# Shaping a minibinder against an Enterococcus oxidase-like protein

The target was an Enterococcus protein annotated as containing a putative pyridoxamine 5'-phosphate oxidase domain. The site brought together its N-terminal helix, a turn between two strands, and its hydrophobic C-terminal tail.

Target sequence: MEIHERIVRLLNSSTVFLISTIDQRDFPTVITVSEPLWREGLLRLQFYLDSNGETVKNIHCNPNGSVCCYEEIEHESLLLKGKFTIEQIESPEAIEPKLSAYQKELNHQKPVLVNFETWTARIHMDKKTKDIIV

Starting minibinder, 67 residues: NQEREEAEEQMQELAEYIKKLKEELKEKGESIEDSPLGEEVRDNISWLLRLMERHGVSTEKYRGVFQ

The two are predicted to dock like this:
Amino acid sequence: MEIHERIVRLLNSSTVFLISTIDQRDFPTVITVSEPLWREGLLRLQFYLDSNGETVKNIHCNPNGSVCCYEEIEHESLLLKGKFTIEQIESPEAIEPKLSAYQKELNHQKPVLVNFETWTARIHMDKKTKDIIV
Amino acid sequence: NQEREEAEEQMQELAEYIKKLKEELKEKGESIEDSPLGEEVRDNISWLLRLMERHGVSTEKYRGVFQ
Repeated sequence: MEIHERIVRLLNSSTVFLISTIDQRDFPTVITVSEPLWREGLLRLQFYLDSNGETVKNIHCNPNGSVCCYEEIEHESLLLKGKFTIEQIESPEAIEPKLSAYQKELNHQKPVLVNFETWTARIHMDKKTKDIIV
Repeated sequence: NQEREEAEEQMQELAEYIKKLKEELKEKGESIEDSPLGEEVRDNISWLLRLMERHGVSTEKYRGVFQ
């Protein structure tokens, strides 16, 4: 299967993403989040988070981070490194239709959009690792 | 110059994948604007354009992809 097709399939099939940020003590911090509200391939992804959480606080101090998704049966994974930005939700009515039933049930106290711009990409598949240019 | 050669190989692979998707889109009779497959085509085209800009590649090299 063509490598770009495998990347798109992995992104499309993943309902849980791992987001890594750097906390104020320089420790890596990893959380699980639901799938993006939208994405442009692997270049840009938009996540739905609560601004009261540690992850948003970390991004304010250091925008560097990563996004990872994986597939357990074939042992495939995609690691994206890049920068997060915080986007305020100006129109809750515009966002509401984009939320899954699960995302609506999260009942975020201070919901925000967290945008990620990919700087580097690395895929693991067929027991090998390959850098994918971005 | 190995780094540039690898980048050109990946761009060529991406261009070929885009052509494959466009053929699939045509076979299904779907619009590039109004379908999930069309969205995938557009996203991969954006990716290729970004790579071409970053590596100084002429738009002529992959013209068939953008038609």

All structures and binding outcomes here were computed, not measured.

The binder's first helix lay against the target's N-terminal helix (E2, H4, E5) and the end of its chain (D131, I133). The binder's second helix reached target V8, the turn (E40 to L43) and the tail (I132 to V134). Each step edited the best design so far, called the baseline, and was compared with it.

## The target's N-terminal helix and tail

Step 1 made Y17F in the binder, and estimated affinity was far lower than the baseline's. Y17 had rested against target E2, H4 and E5, whereas the variant could not be placed reliably on the target. Phenylalanine lacks only the hydroxyl, which suggests that this polar patch suited a ring with a polar tip, although no hydrogen bond from Y17 was seen.

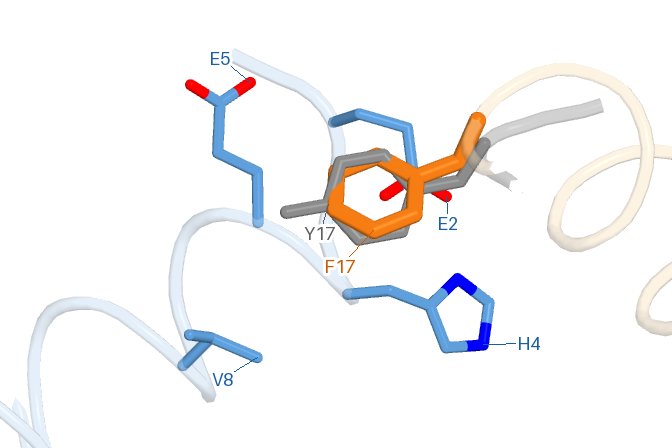
Y17F laid onto the earlier pose near target E2, H4, E5 and V8, with the old side chain gray, the new one orange and target residues blue. Dashes in these pictures mark polar contacts in a single prediction; only those that persist from model to model count as bonds in the text.

With M11H+L14I+R50L+R54K in step 2, predicted binding dropped sharply. Binder M11 had grazed target I133, L14 had leaned on H4, R50 had lain against L43, and R54 had hydrogen-bonded to the V134 backbone. Replacing R50 removed a positive charge near target R44, a plausible benefit, but the variant had no dependable binding mode, and no single edit could be blamed.

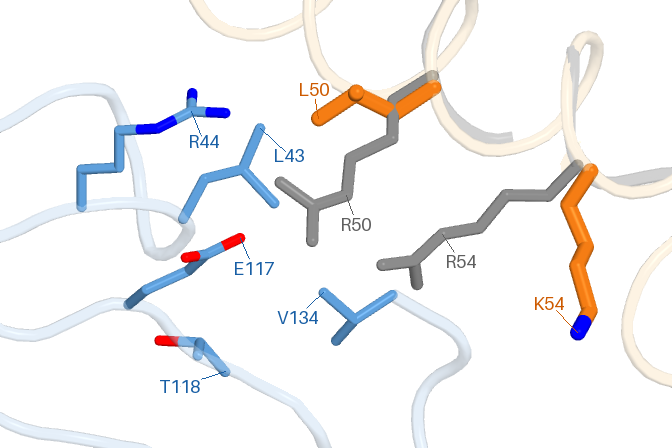
R50L and R54K laid onto the earlier pose, with target L43, R44, T118 and V134.

Step 3, A7M+Q10H+E39Q+L51W, greatly weakened modelled binding. Binder Q10 had hydrogen-bonded to the backbone of target D131 and I133, and L51 had covered I133 and V134. Binder A7 and E39 had only brushed target I133 and R39, respectively. Larger side chains may have crowded the tail, but no convincing complex emerged to show it.

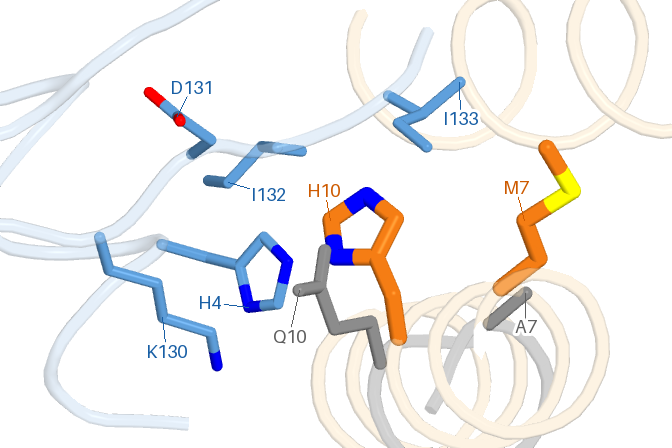
Q10H and A7M beside target H4 and K130 to I133.

In step 4, the A7V+Q10W+S46R+L51Y variant's estimated affinity fell far below the baseline's. The same three binder positions around target I133 grew, as did S46, which had just reached target E40. The placement was again uncertain, so crowding and loss of the Q10 amide remained only possible causes.

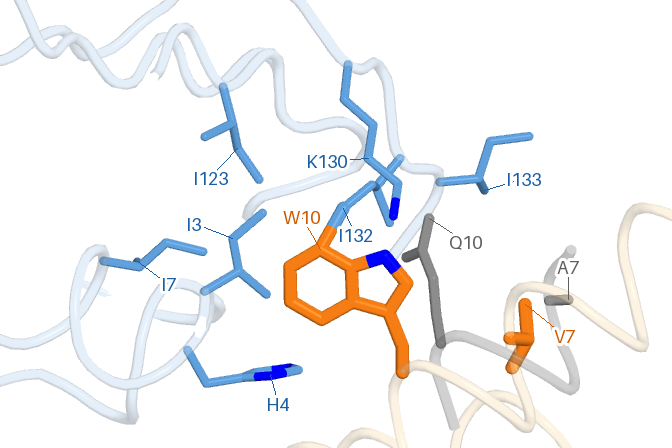
Q10W and A7V near target I3, H4, I7, I132 and I133.

Given E40Y+D43S+R50A+L51I in step 5, computed binding fell steeply. Binder E40 had touched target V8, D43 had hydrogen-bonded to the G41 backbone, R50 had met L43, and L51 had met the tail. No trustworthy pose remained. Shortening both D43 and R50 may have taken away support along the turn.

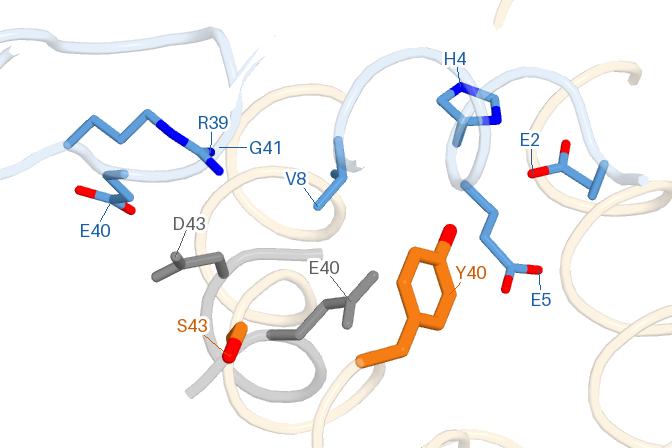
Binder E40Y and D43S with target V8, R39, E40 and G41.

Step 6, L51I alone, greatly strengthened predicted binding and became the baseline. Like leucine, I51 sat against target I133 and V134. Elsewhere, binder S46 gained packing and a hydrogen bond with target E40, and binder W47 reached target I7. Isoleucine branches closer to the backbone, and that shape may have let the second helix settle more snugly. The result also suggested that step 5's loss involved the accompanying edits.

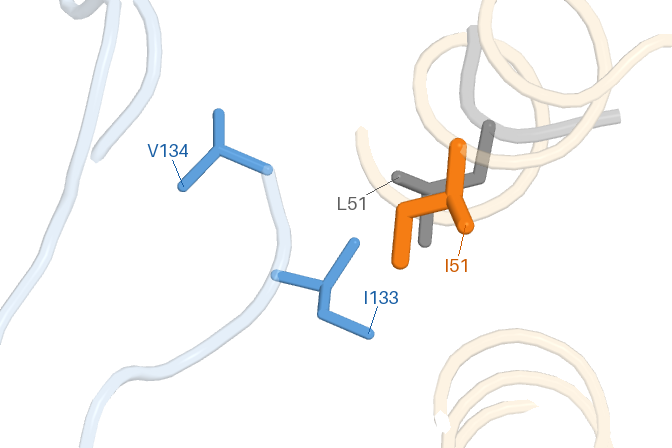
L51I beside target I133 and V134.

## Along the binder's first helix

In step 7, E6D+A7S+L14F+E39R gave an estimated affinity far below the new baseline's. Binder D6 lost a faint contact with target I133, S7 kept one, F14 still met H4, and the new arginine skimmed target W38 and R39. Other changes appeared further away: binder H55 gained contact with the tail, but D43 lost its hold on target G41, and W47 parted from I132. The binder may have shifted toward the tail's tip at the turn's expense.

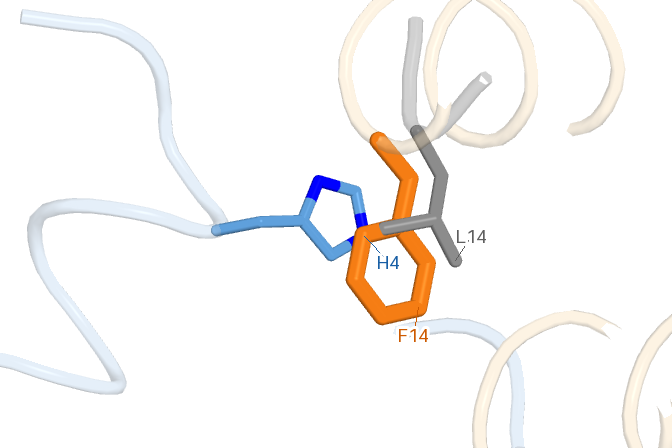
L14F next to target H4.

When step 8 tried Y17F on the L51I baseline, predicted binding dropped heavily. Tyrosine's contacts with target E2, H4 and E5 gave way to an unresolved pose. The gain from I51 evidently could not make up for the missing hydroxyl.

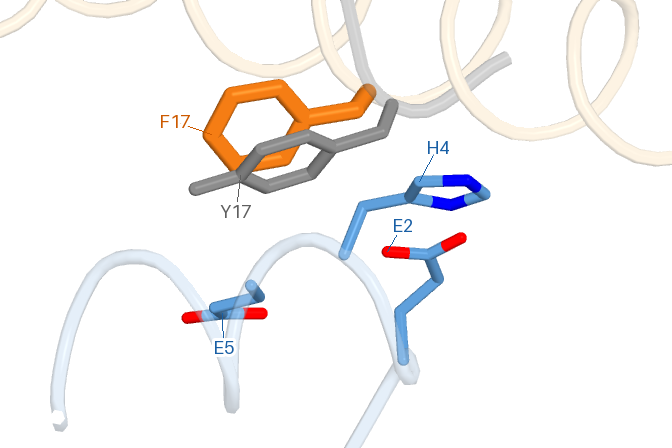
Y17F laid onto the earlier pose beside target E2, H4 and E5.

Step 9, Q10N, severely weakened modelled binding. Binder Q10 had lain against target I132 and I133 and hydrogen-bonded to the I133 backbone, while the variant found no reliable position. Asparagine offers the same amide on a chain one carbon shorter, so reach probably mattered here.

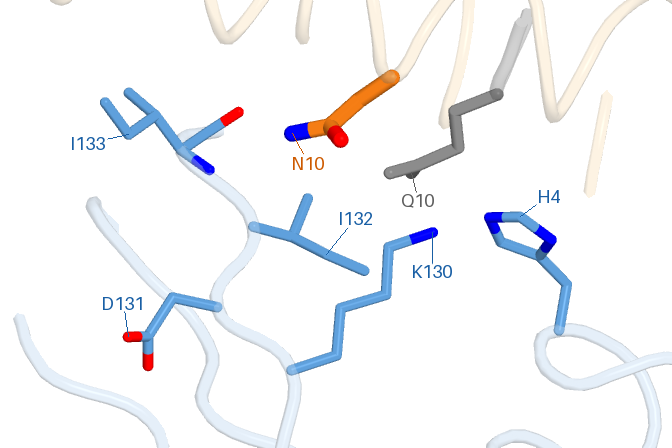
Q10N with target H4 and K130 to I133.

## The turn and the middle of the site

Step 10 made E39K, and estimated affinity was higher than the baseline's. Glutamate had hardly touched target R39, whereas lysine hydrogen-bonded to its backbone. Binder H55 also gained contact with target I133. Lysine beside arginine looks unfavorable by charge alone, but its amine can donate a hydrogen bond to a backbone carbonyl, which a carboxylate cannot. That may explain the gain, and E39K joined L51I in the baseline.

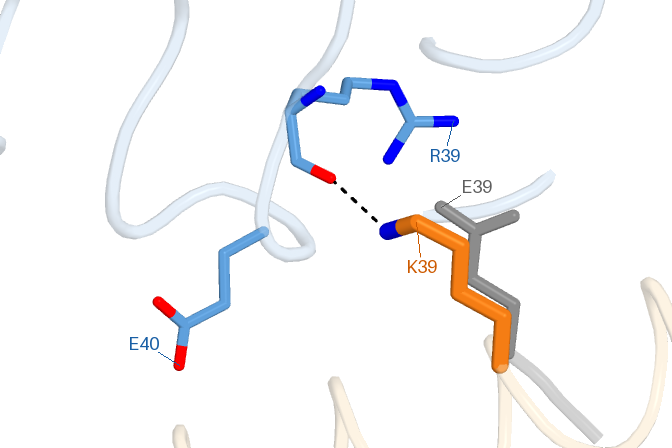
Binder E39K beside target R39 and E40.

With E40I in step 11, predicted binding stayed about level, and the edit was not kept. Both side chains rested on target V8, while binder Q10 lost contact with target I132 and W47 with I7. Isoleucine seems a natural partner for valine, but any benefit may have been offset by those losses.

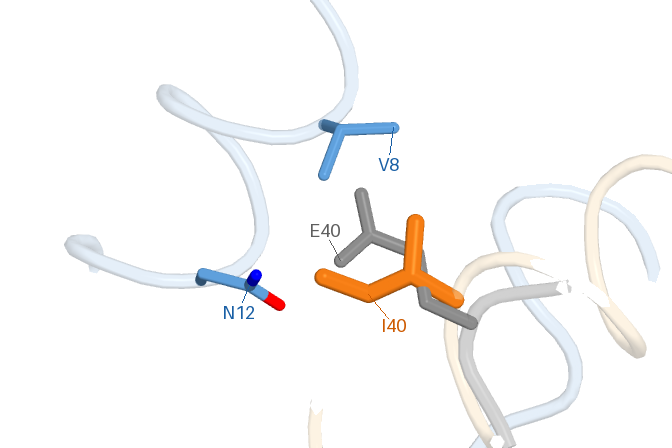
Binder E40I near target V8 and N12.

Step 12 returned to Y17F, which again greatly weakened computed binding. Y17 had still been lying against target E2, H4 and E5, and the variant had no well-defined pose. The same result on three baselines strengthened the case for the hydroxyl.

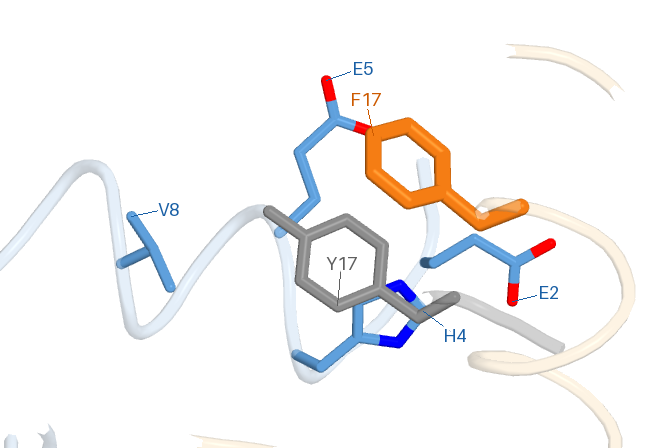
Y17F with target E2, H4, E5 and V8.

In step 13, the E13D+Y17Q+W47F+R54A variant's estimated affinity was far below the baseline's. Binder W47 had nestled among target H4, I7, L42 and I132 and hydrogen-bonded to the I133 backbone, while R54 had bonded to the backbone of W119 and V134. Neither replacement side chain can donate a hydrogen bond. The binder also lost the Y17 ring, and position 13, previously near target E2, stayed acidic. No credible complex formed, and these possible causes could not be separated.

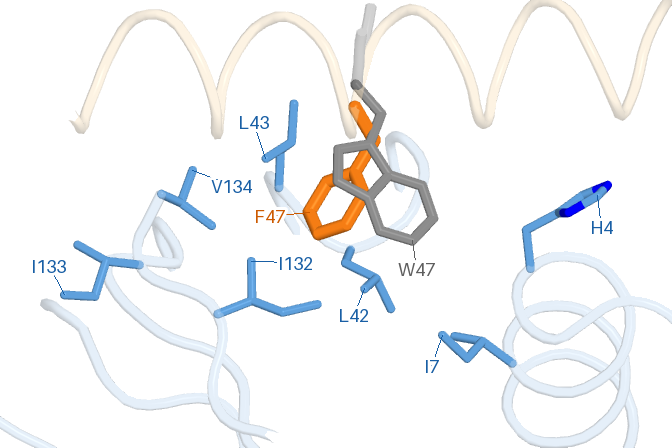
W47F among target H4, I7, L42, L43 and I132 to V134.

Given Q12R+Y17F+K28R+W47F in step 14, predicted binding plunged. Binder Q12 and K28 had made no lasting contact, while Y17 had met the target's N-terminal helix and W47 had bridged that helix, the turn and the tail. The variant's placement was uncertain. Since Y17F alone had already been so costly, this step could not establish the effect of W47F.

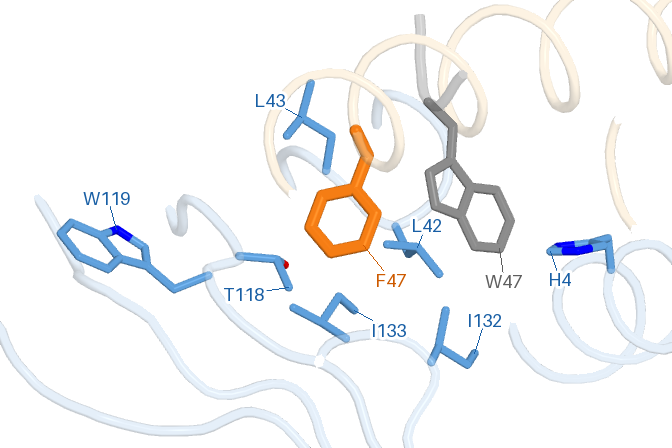
W47F with target H4, L42, L43, W119, I132 and I133.

Step 15, E13T+K20R+E40D+D43E, weakened modelled binding. Binder T13 removed a negative charge near target E2, R20 preserved the salt bridge to E5, and E43 added one to R39. However, the shorter D40 only skimmed target V8 and N12. Binder K39 lost its backbone bond and sat near the like charge of target R39, Q10 traded a bond to target D131 for one to H4, and H55 left I133. These losses apparently outweighed the new salt bridge.

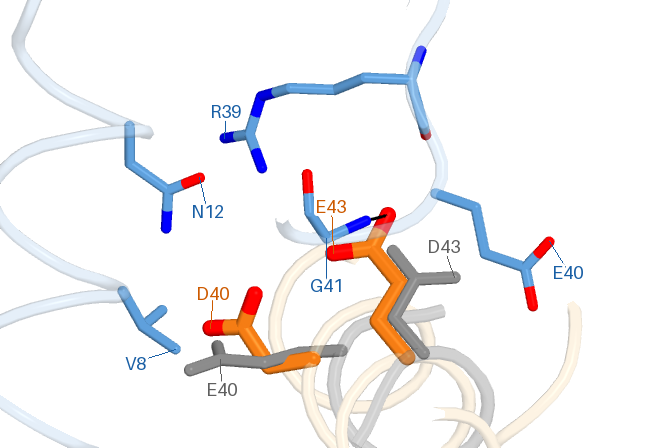
Binder D43E and E40D with target V8, N12, R39, E40 and G41.

## The edges of the interface

In step 16, E53R+H55Y+E60S+F66V raised estimated affinity above the baseline's, and all four edits were carried forward. Only position 55 steadily touched the target, meeting I133 as either histidine or tyrosine. The larger ring may have covered that hydrophobic side chain better, but it was never tested alone. The contacts did not explain the gain: binder Q10 lost target I132, and R54 lost its bond to W119 and its packing against V134.

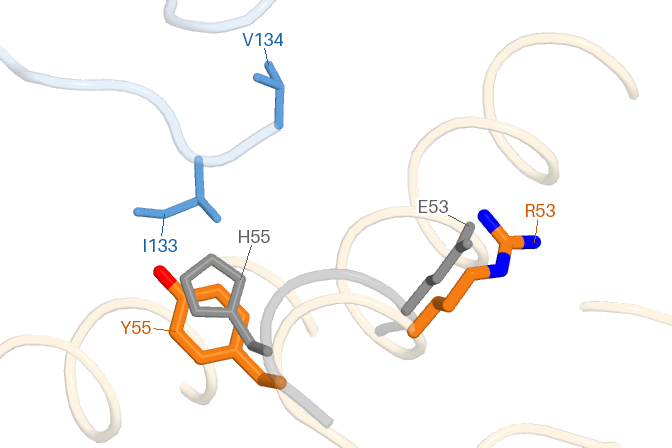
H55Y and E53R with target I133 and V134.

With M11I+K39E+R53S+S60E in step 17, predicted binding dropped. Restoring glutamate at binder position 39 reduced the backbone bond with target R39 to a glancing contact, and binder A7 lost its packing against target I133. The other edited positions had no steady contact before or after. The result agreed with step 10, although K39E was not isolated here.

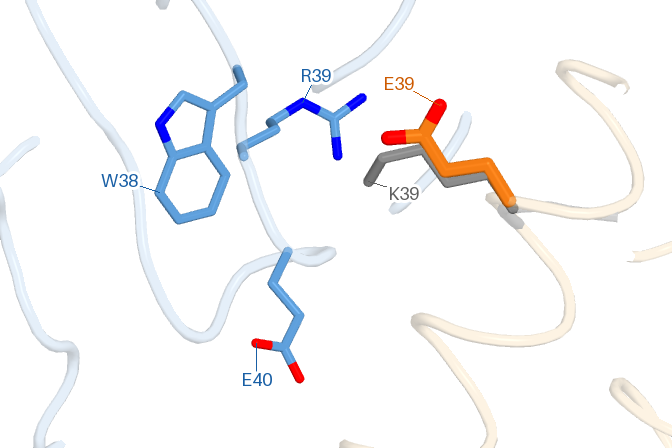
Binder K39E beside target W38, R39 and E40.

Step 18, E6S+A7I+E40Q+D43S, weakened computed binding. Binder S6 gave up a faint contact with target K130, while I7 and Q40 kept their positions' contacts with target I133 and V8. Binder S43 still touched target E40 but no longer held G41. Binder K39 also lost its bond to target R39, and R50 left L43, so a looser grip on the turn was a plausible cause.

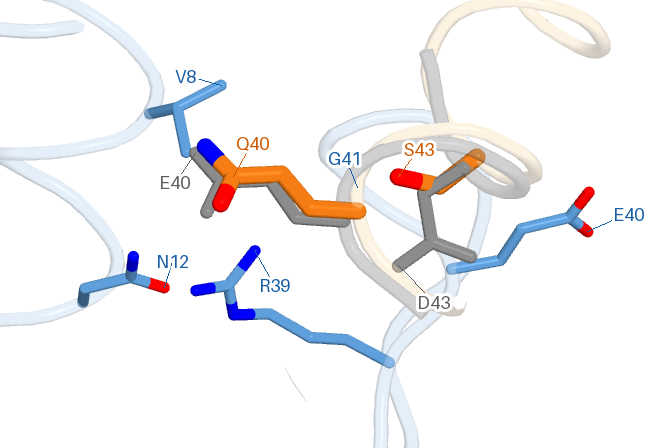
Binder D43S and E40Q with target V8, N12, R39, E40 and G41.

## The whole interface

The best design came from step 16 and carried E39K+L51I+E53R+H55Y+E60S+F66V. Its predicted binding was far stronger than the starting design's, and its interface was modelled with confidence.

Final sequence: NQEREEAEEQMQELAEYIKKLKEELKEKGESIEDSPLGKEVRDNISWLLRIMRRYGVSTSKYRGVVQ

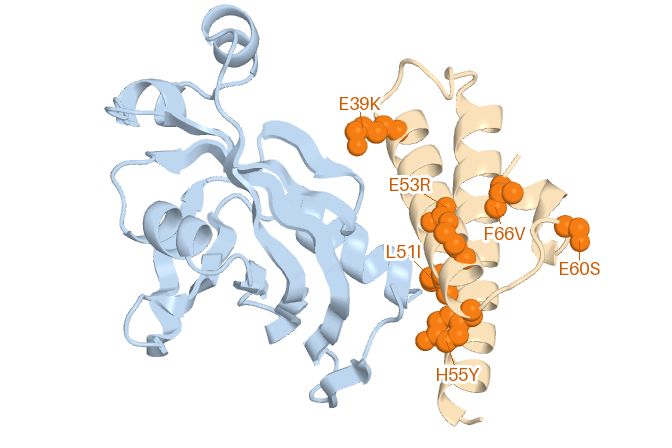
The final complex, with the target pale blue, the binder pale orange and side chains that differ from the start as orange spheres.

## What this target wants from a binder

At the target's tail, the predictions favored close hydrophobic packing together with hydrogen bonds to the backbone. Isoleucine suited binder position 51 better than leucine, and glutamine suited position 10 better than the shorter asparagine. In the best design, binder A7 and Y55 also met target I133, R54 bonded to the V134 backbone, and W47 linked the tail, turn and N-terminal helix. None of those four positions was edited alone, so their requirements were less certain.

At the target's N-terminal helix, the predictions strongly favored tyrosine over phenylalanine at binder position 17, with L14 against target H4 and K20 paired with E5 nearby. Binder position 40 accepted glutamate or isoleucine against target V8. At the turn, the favored design used polar side chains: binder K39 and D43 bonded to the backbone of target R39 and G41, and S46 bonded to target E40.

The predictions argued most clearly against removing the binder's Y17 hydroxyl or shortening Q10. They also disfavored combinations that put bulky rings at positions 10 and 51 or gave up backbone bonds at the turn, even when a new salt bridge came in exchange.